# Minibinder variants against a Selaginella pentacotripeptide-repeat region

The target was the pentacotripeptide-repeat region of a PRORP domain-containing protein from Selaginella moellendorffii.

Target sequence: MELHGVDFDAVTYVCLLTACSHAGMIDRGRDFFSSMADDRKISQAVEHYACVVDLLARAGWLTQADELIRVIPFEVDVETYMALLGACRMQNDFCLGCRIVRRVLQLNPCHLGAYSLLHNMLTNFAS

Starting binder sequence: SKEEFMRELSELMAEVQANLIRMAEEAAARGEQALLPVEDDNGEIRIVPALEFWEILYEKYPEVMEIARNQ

All structures and effects on binding described here were computed, not measured in a laboratory.

## F53N and K60T

When F53N and K60T were introduced into the starting design, predicted binding was greatly weakened. Binder Phe53 had rested against target Tyr115 and His119, while Lys60 only grazed target His119 and Thr123. The variant could not be placed reliably, so losing the aromatic ring was a plausible but unconfirmed cause.

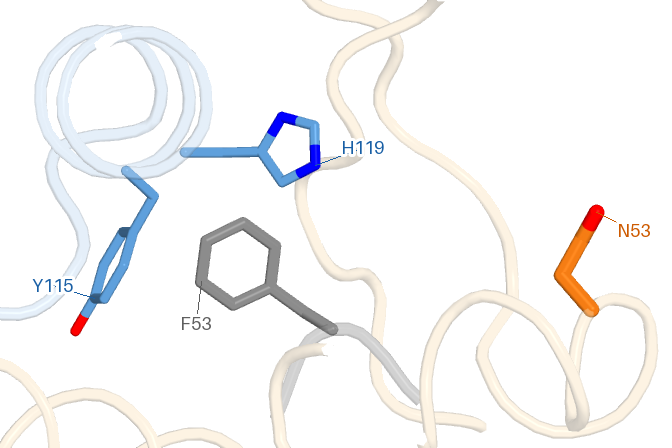
F53N beside target Tyr115 and His119, overlaid on the earlier pose, with the old side chain gray, the new one orange and target residues blue. Each close-up shows one of several predicted models, with close polar atoms joined by dashes; the text counts only contacts that most of the models share.

## F5L and L57E

Adding F5L and L57E to the starting design made modelled binding weaker. Binder Leu5 kept the contacts of Phe5 with target Phe94, Cys95 and Phe125. Leu57 had lain loosely by target His119 and Leu122, whereas Glu57 hydrogen-bonded to the former and pressed against the latter. Placing a carboxylate beside a leucine may have cost more than the hydrogen bond repaid.

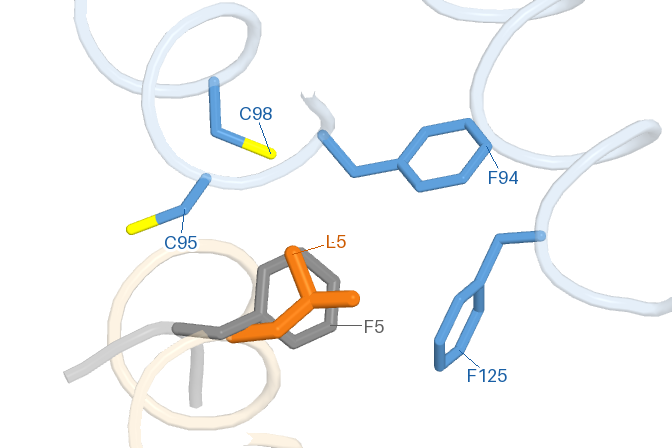
F5L with target Phe94, Cys95, Cys98 and Phe125.

## F5W and P37A

The replacements F5W and P37A left predicted affinity about the same. Binder Trp5 retained target Phe94 and Phe125 but exchanged Cys95 for Cys98. Ala37 lost the proline's contact with target Leu112 and formed a backbone hydrogen bond to target Ser116. The pose shifted, apparently accommodating the larger ring, and the starting design remained the current lead.

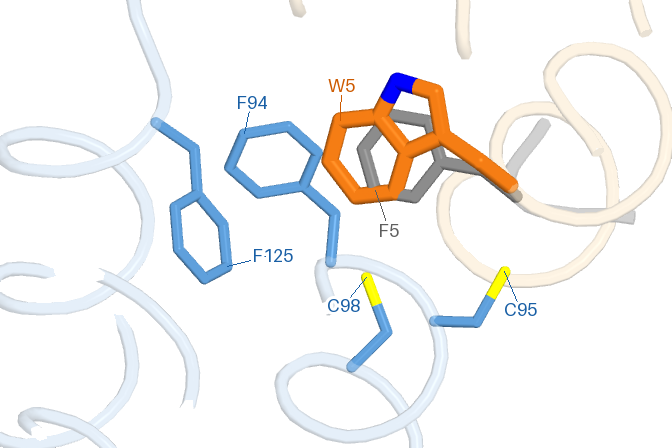
F5W with target Phe94, Cys95, Cys98 and Phe125.

## F5Y and D41A

When F5Y and D41A were introduced, computed binding was essentially unchanged. Binder Tyr5 preserved the phenylalanine's contacts and also reached target Cys98, consistent with a patch suited to aromatic rings. Position 41, in a binder loop, had no persistent target contact with either side chain.

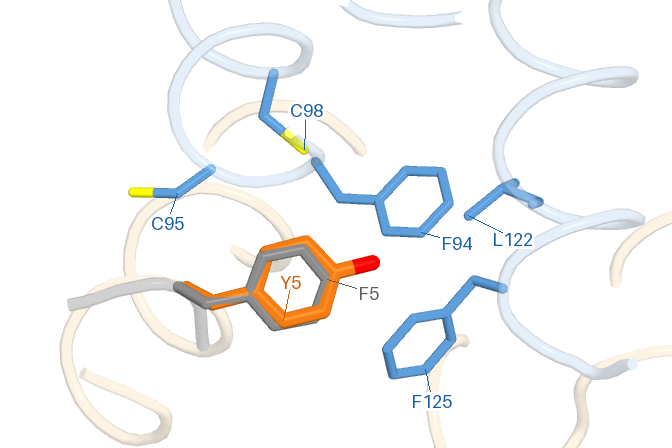
F5Y with target Phe94, Cys95, Cys98, Leu122 and Phe125.

## E4D and F5Y

Adding E4D and F5Y made no appreciable difference to predicted binding. Binder Tyr5 again sat against target Phe94, Cys95 and Phe125. The shorter Asp4 lost the salt bridge from Glu4 to target Arg99 and only brushed Cys95, suggesting that this ion pair was dispensable.

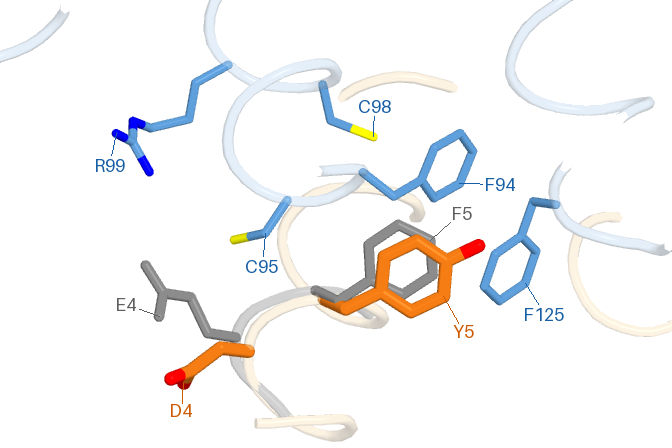
F5Y and E4D with target Phe94, Cys95, Cys98, Arg99 and Phe125.

## A14E and V64T

Together, A14E and V64T raised predicted affinity greatly. Binder Val64, in the second helix, had made no lasting target contact, but Thr64 settled against target Leu122 and Phe125. Binder Leu9 also gained target Leu122, and binder Leu36 gained target Leu112. Position 14 stayed off the interface. Threonine resembles valine in size, so better seating of the helix seemed likelier than simple cavity filling, although neither replacement was tested alone. This variant became the current lead.

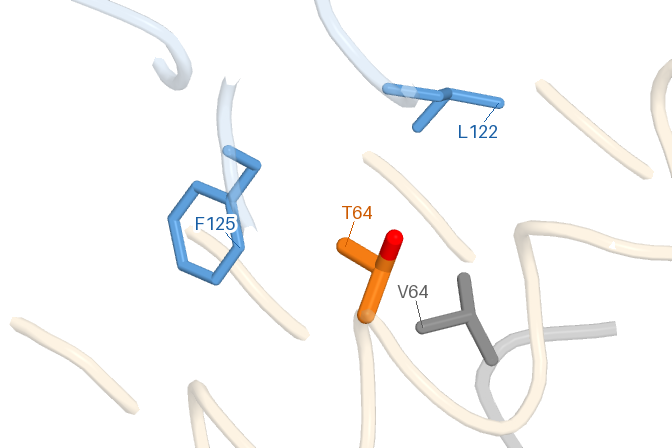
V64T with target Leu122 and Phe125, the old binder overlaid on the new pose.

## P37V and T64L

When P37V and T64L were introduced into the current lead, modelled binding was much weaker. Binder Val37 still met target Leu112, but Leu64 lost the threonine's contacts with target Leu122 and Phe125. Binder Phe5, Val16 and Leu36 also lost contacts, despite a new backbone hydrogen bond from Glu39 to target Ser116. Either replacement could have unsettled the fit.

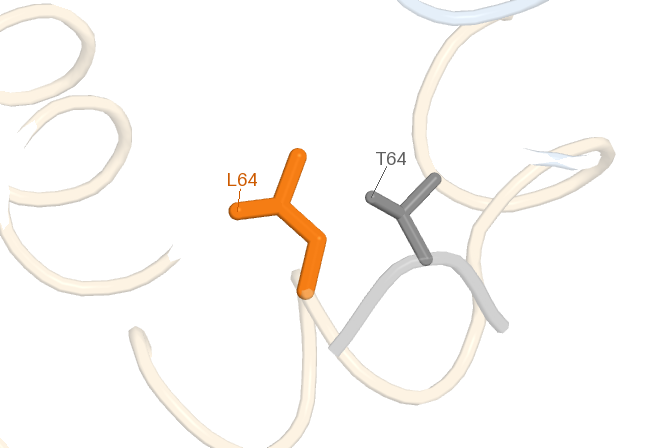
T64L, with the old binder overlaid on the new pose and no target residue near enough to draw.

## P37Y and T64V

Adding P37Y and T64V made predicted binding far weaker. Binder Pro37 had contacted target Leu112, and Thr64 target Leu122 and Phe125, but the variant's placement was too uncertain to assign new contacts. Val64 had allowed a defined complex in the starting design, so the bulky Tyr37 may have contributed.

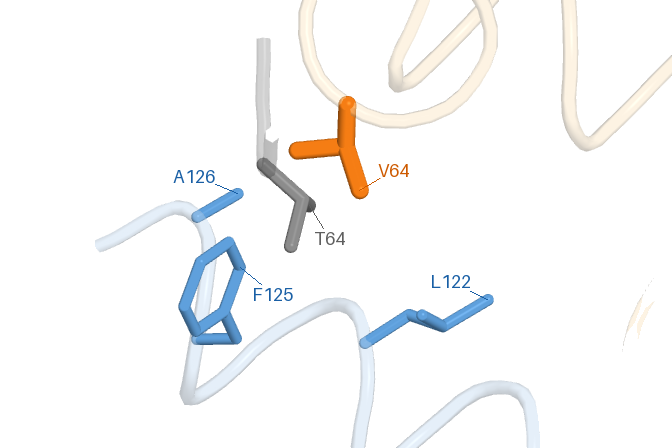
T64V with target Leu122, Phe125 and Ala126.

## E15T and P62R

The pair E15T and P62R raised computed affinity. Binder Thr15 gave up the packing and salt bridge of Glu15 with target Arg102, and position 62 had no stable target contact before or after. Binder Lys60 gained contact with target Thr123. These contacts did not readily explain the result, though removing a proline may have regularized the second helix. Both replacements were carried into the current lead.

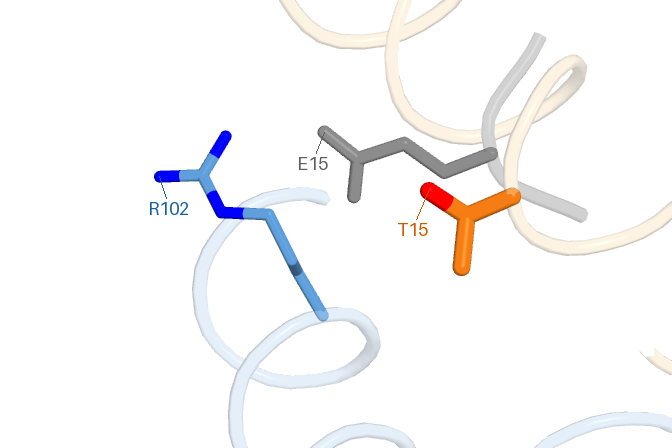
E15T with target Arg102.

## I56L and E63K

When I56L and E63K were introduced, predicted binding was essentially unchanged. Binder position 56 still only skimmed target His119, and position 63 target Ala126, although Lys60 gained contact with target His119. Such peripheral positions seemed able to absorb even a charge reversal.

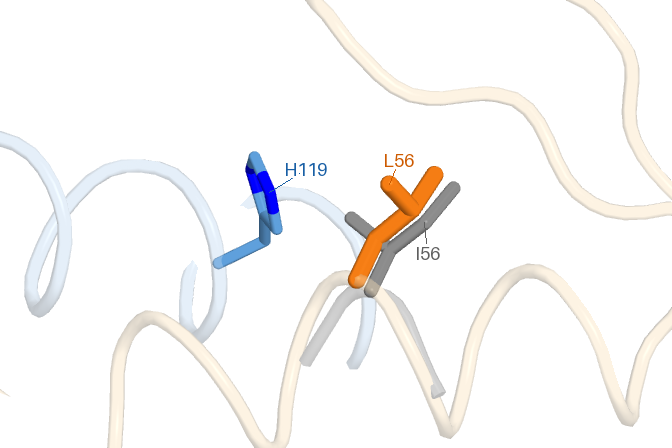
I56L with target His119.

## M13A and Y61I

Adding M13A and Y61I made little difference to modelled binding. Binder Ala13 lost the methionine's marginal contact with target Leu118, while Ile61 met target Leu122 more fully than Tyr61 had. Gains along the first helix, including a salt bridge from Glu8 to target Arg99, may have offset contacts lost by binder Phe5, Leu9 and Ala68.

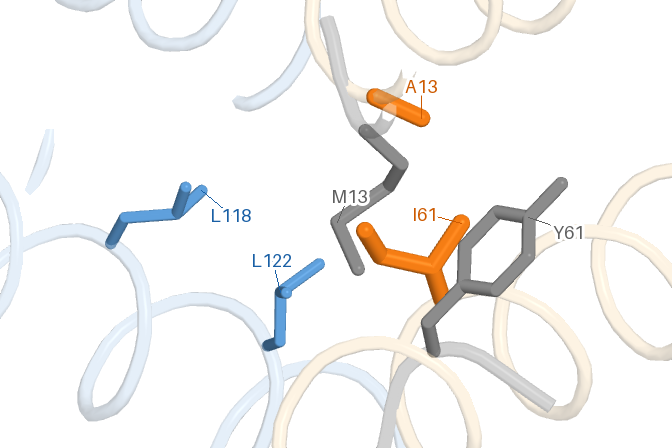
Y61I and M13A with target Leu118 and Leu122.

## N19Y and I67M

The replacements N19Y and I67M kept predicted affinity about level. Binder Tyr19 traded the asparagine's hydrogen bond to target Tyr115 for packing against target Leu105 and Pro109, possibly an even exchange. Met67, nonpolar like Ile67, still covered target Phe125 and Ala126.

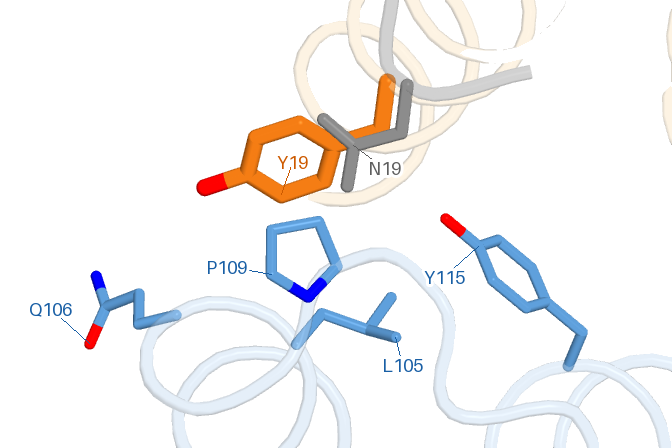
N19Y with target Leu105, Gln106, Pro109 and Tyr115.

## V38L and Y61F

When V38L and Y61F were introduced, computed binding hardly changed. Binder Leu38, on the strand, lay against target His119 as valine had. Phe61, like Tyr61, only grazed target Leu122, so the hydroxyl appeared unnecessary in the current lead.

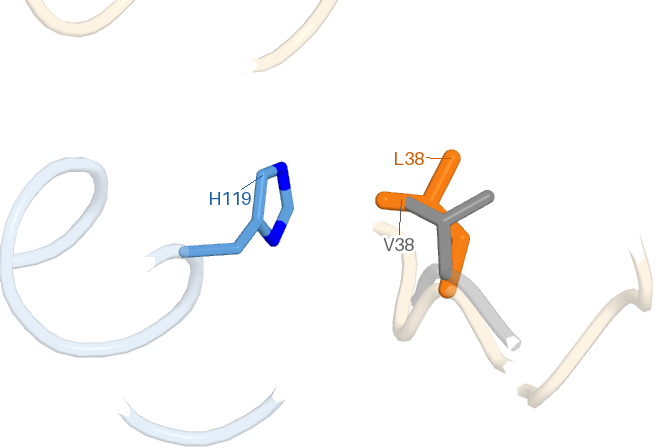
V38L with target His119.

## E39K and R62K

Adding E39K and R62K made predicted binding neither clearly tighter nor weaker. Binder Glu39 had lightly touched target His119 and Asn120, and Lys39 brushed only His119. Position 62 stayed clear of the target. Neither side chain seemed to carry much of the interface.

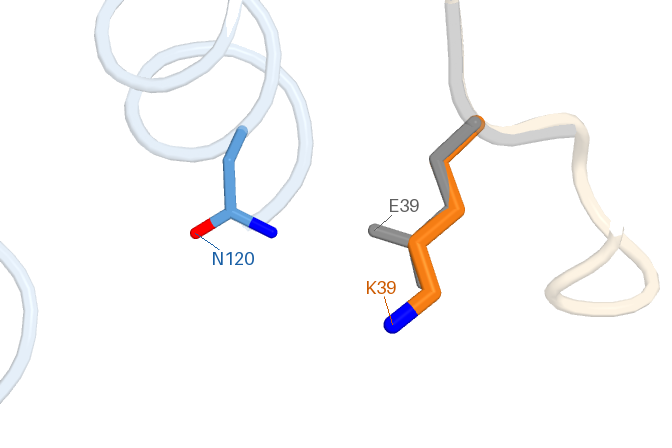
E39K with target Asn120.

## L57P and E63M

Together, L57P and E63M lowered predicted affinity sharply. Binder Leu57 had rested on target Leu118 and His119, whereas Pro57 met His119 and Leu122. Met63 lost the glutamate's faint contact with target Ala126. Binder Lys60 and Thr64 both lost target Leu122, and binder Leu36 lost target Leu112. Proline lacks a backbone amide hydrogen and may have distorted the second helix.

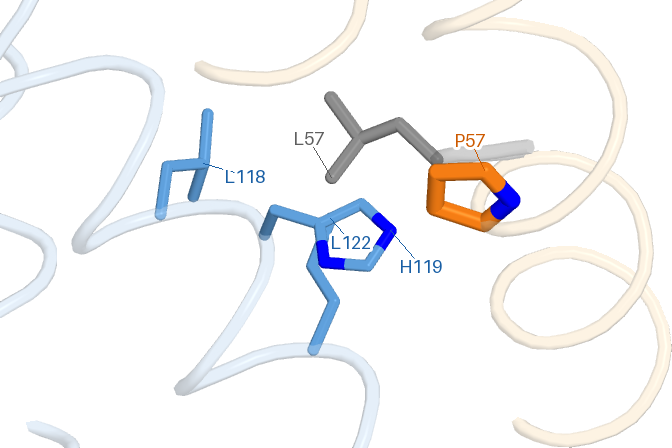
L57P with target Leu118, His119 and Leu122.

## F5Y and L36K

When F5Y and L36K were introduced, modelled binding was weakened. Binder Tyr5 kept target Phe94, Cys95 and Phe125 but lost Cys98. Lys36 kept target Tyr115 but lost Leu112, and binder Ala68 lost target Phe125. Since Tyr5 had been tolerated in earlier variants, the charged lysine beside a nonpolar patch was the likelier cause.

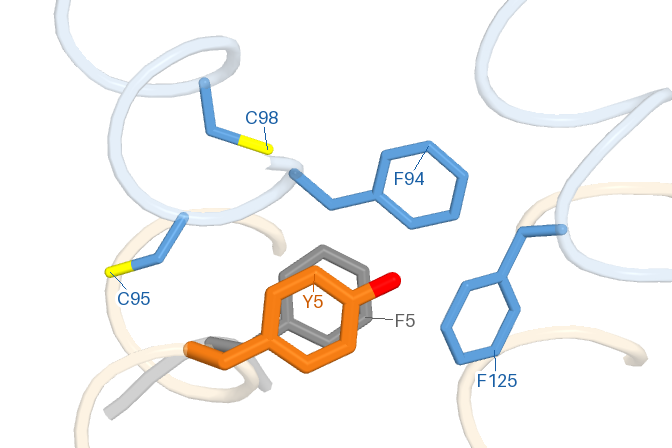
F5Y with target Phe94, Cys95, Cys98 and Phe125.

## Final design and preferences of the target

The best design carried A14E, E15T, P62R and V64T. It was predicted to bind far better than the starting design, with a confidently modelled interface.

Final binder sequence: SKEEFMRELSELMETVQANLIRMAEEAAARGEQALLPVEDDNGEIRIVPALEFWEILYEKYRETMEIARNQ

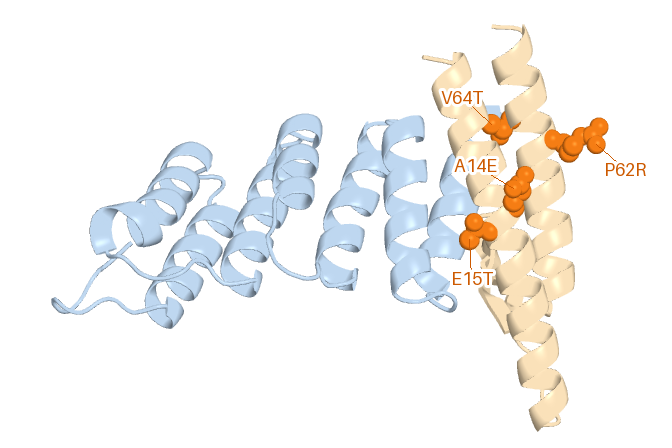
The final complex, with the target pale blue, the binder pale orange and side chains differing from the start as orange spheres.

The predictions favored largely nonpolar coverage of the target's helices. On the binder's first helix, an aromatic residue at position 5 suited target Phe94, Cys95, Cys98 and Phe125, while Leu9 and Leu12 extended coverage to target Val101, Leu118 and Leu122. Binder Val16, Leu20, Leu36 and Phe53 surrounded target Tyr115, with Leu36 and Pro37 covering target Leu112. On the second helix, the favored arrangement was Leu57 against target Leu118 and His119, a small threonine at 64 against target Leu122 and Phe125, and a nonpolar residue at 67.

Salt bridges from binder positions 4 and 15 appeared dispensable, and positions 39, 41 and 56 tolerated change. The predictions disfavored variants with lysine at 36, valine or tyrosine at 37, asparagine at 53, glutamate or proline at 57, or leucine or a return to valine at 64. All replacements were made in pairs, so these position-specific preferences remained inferences.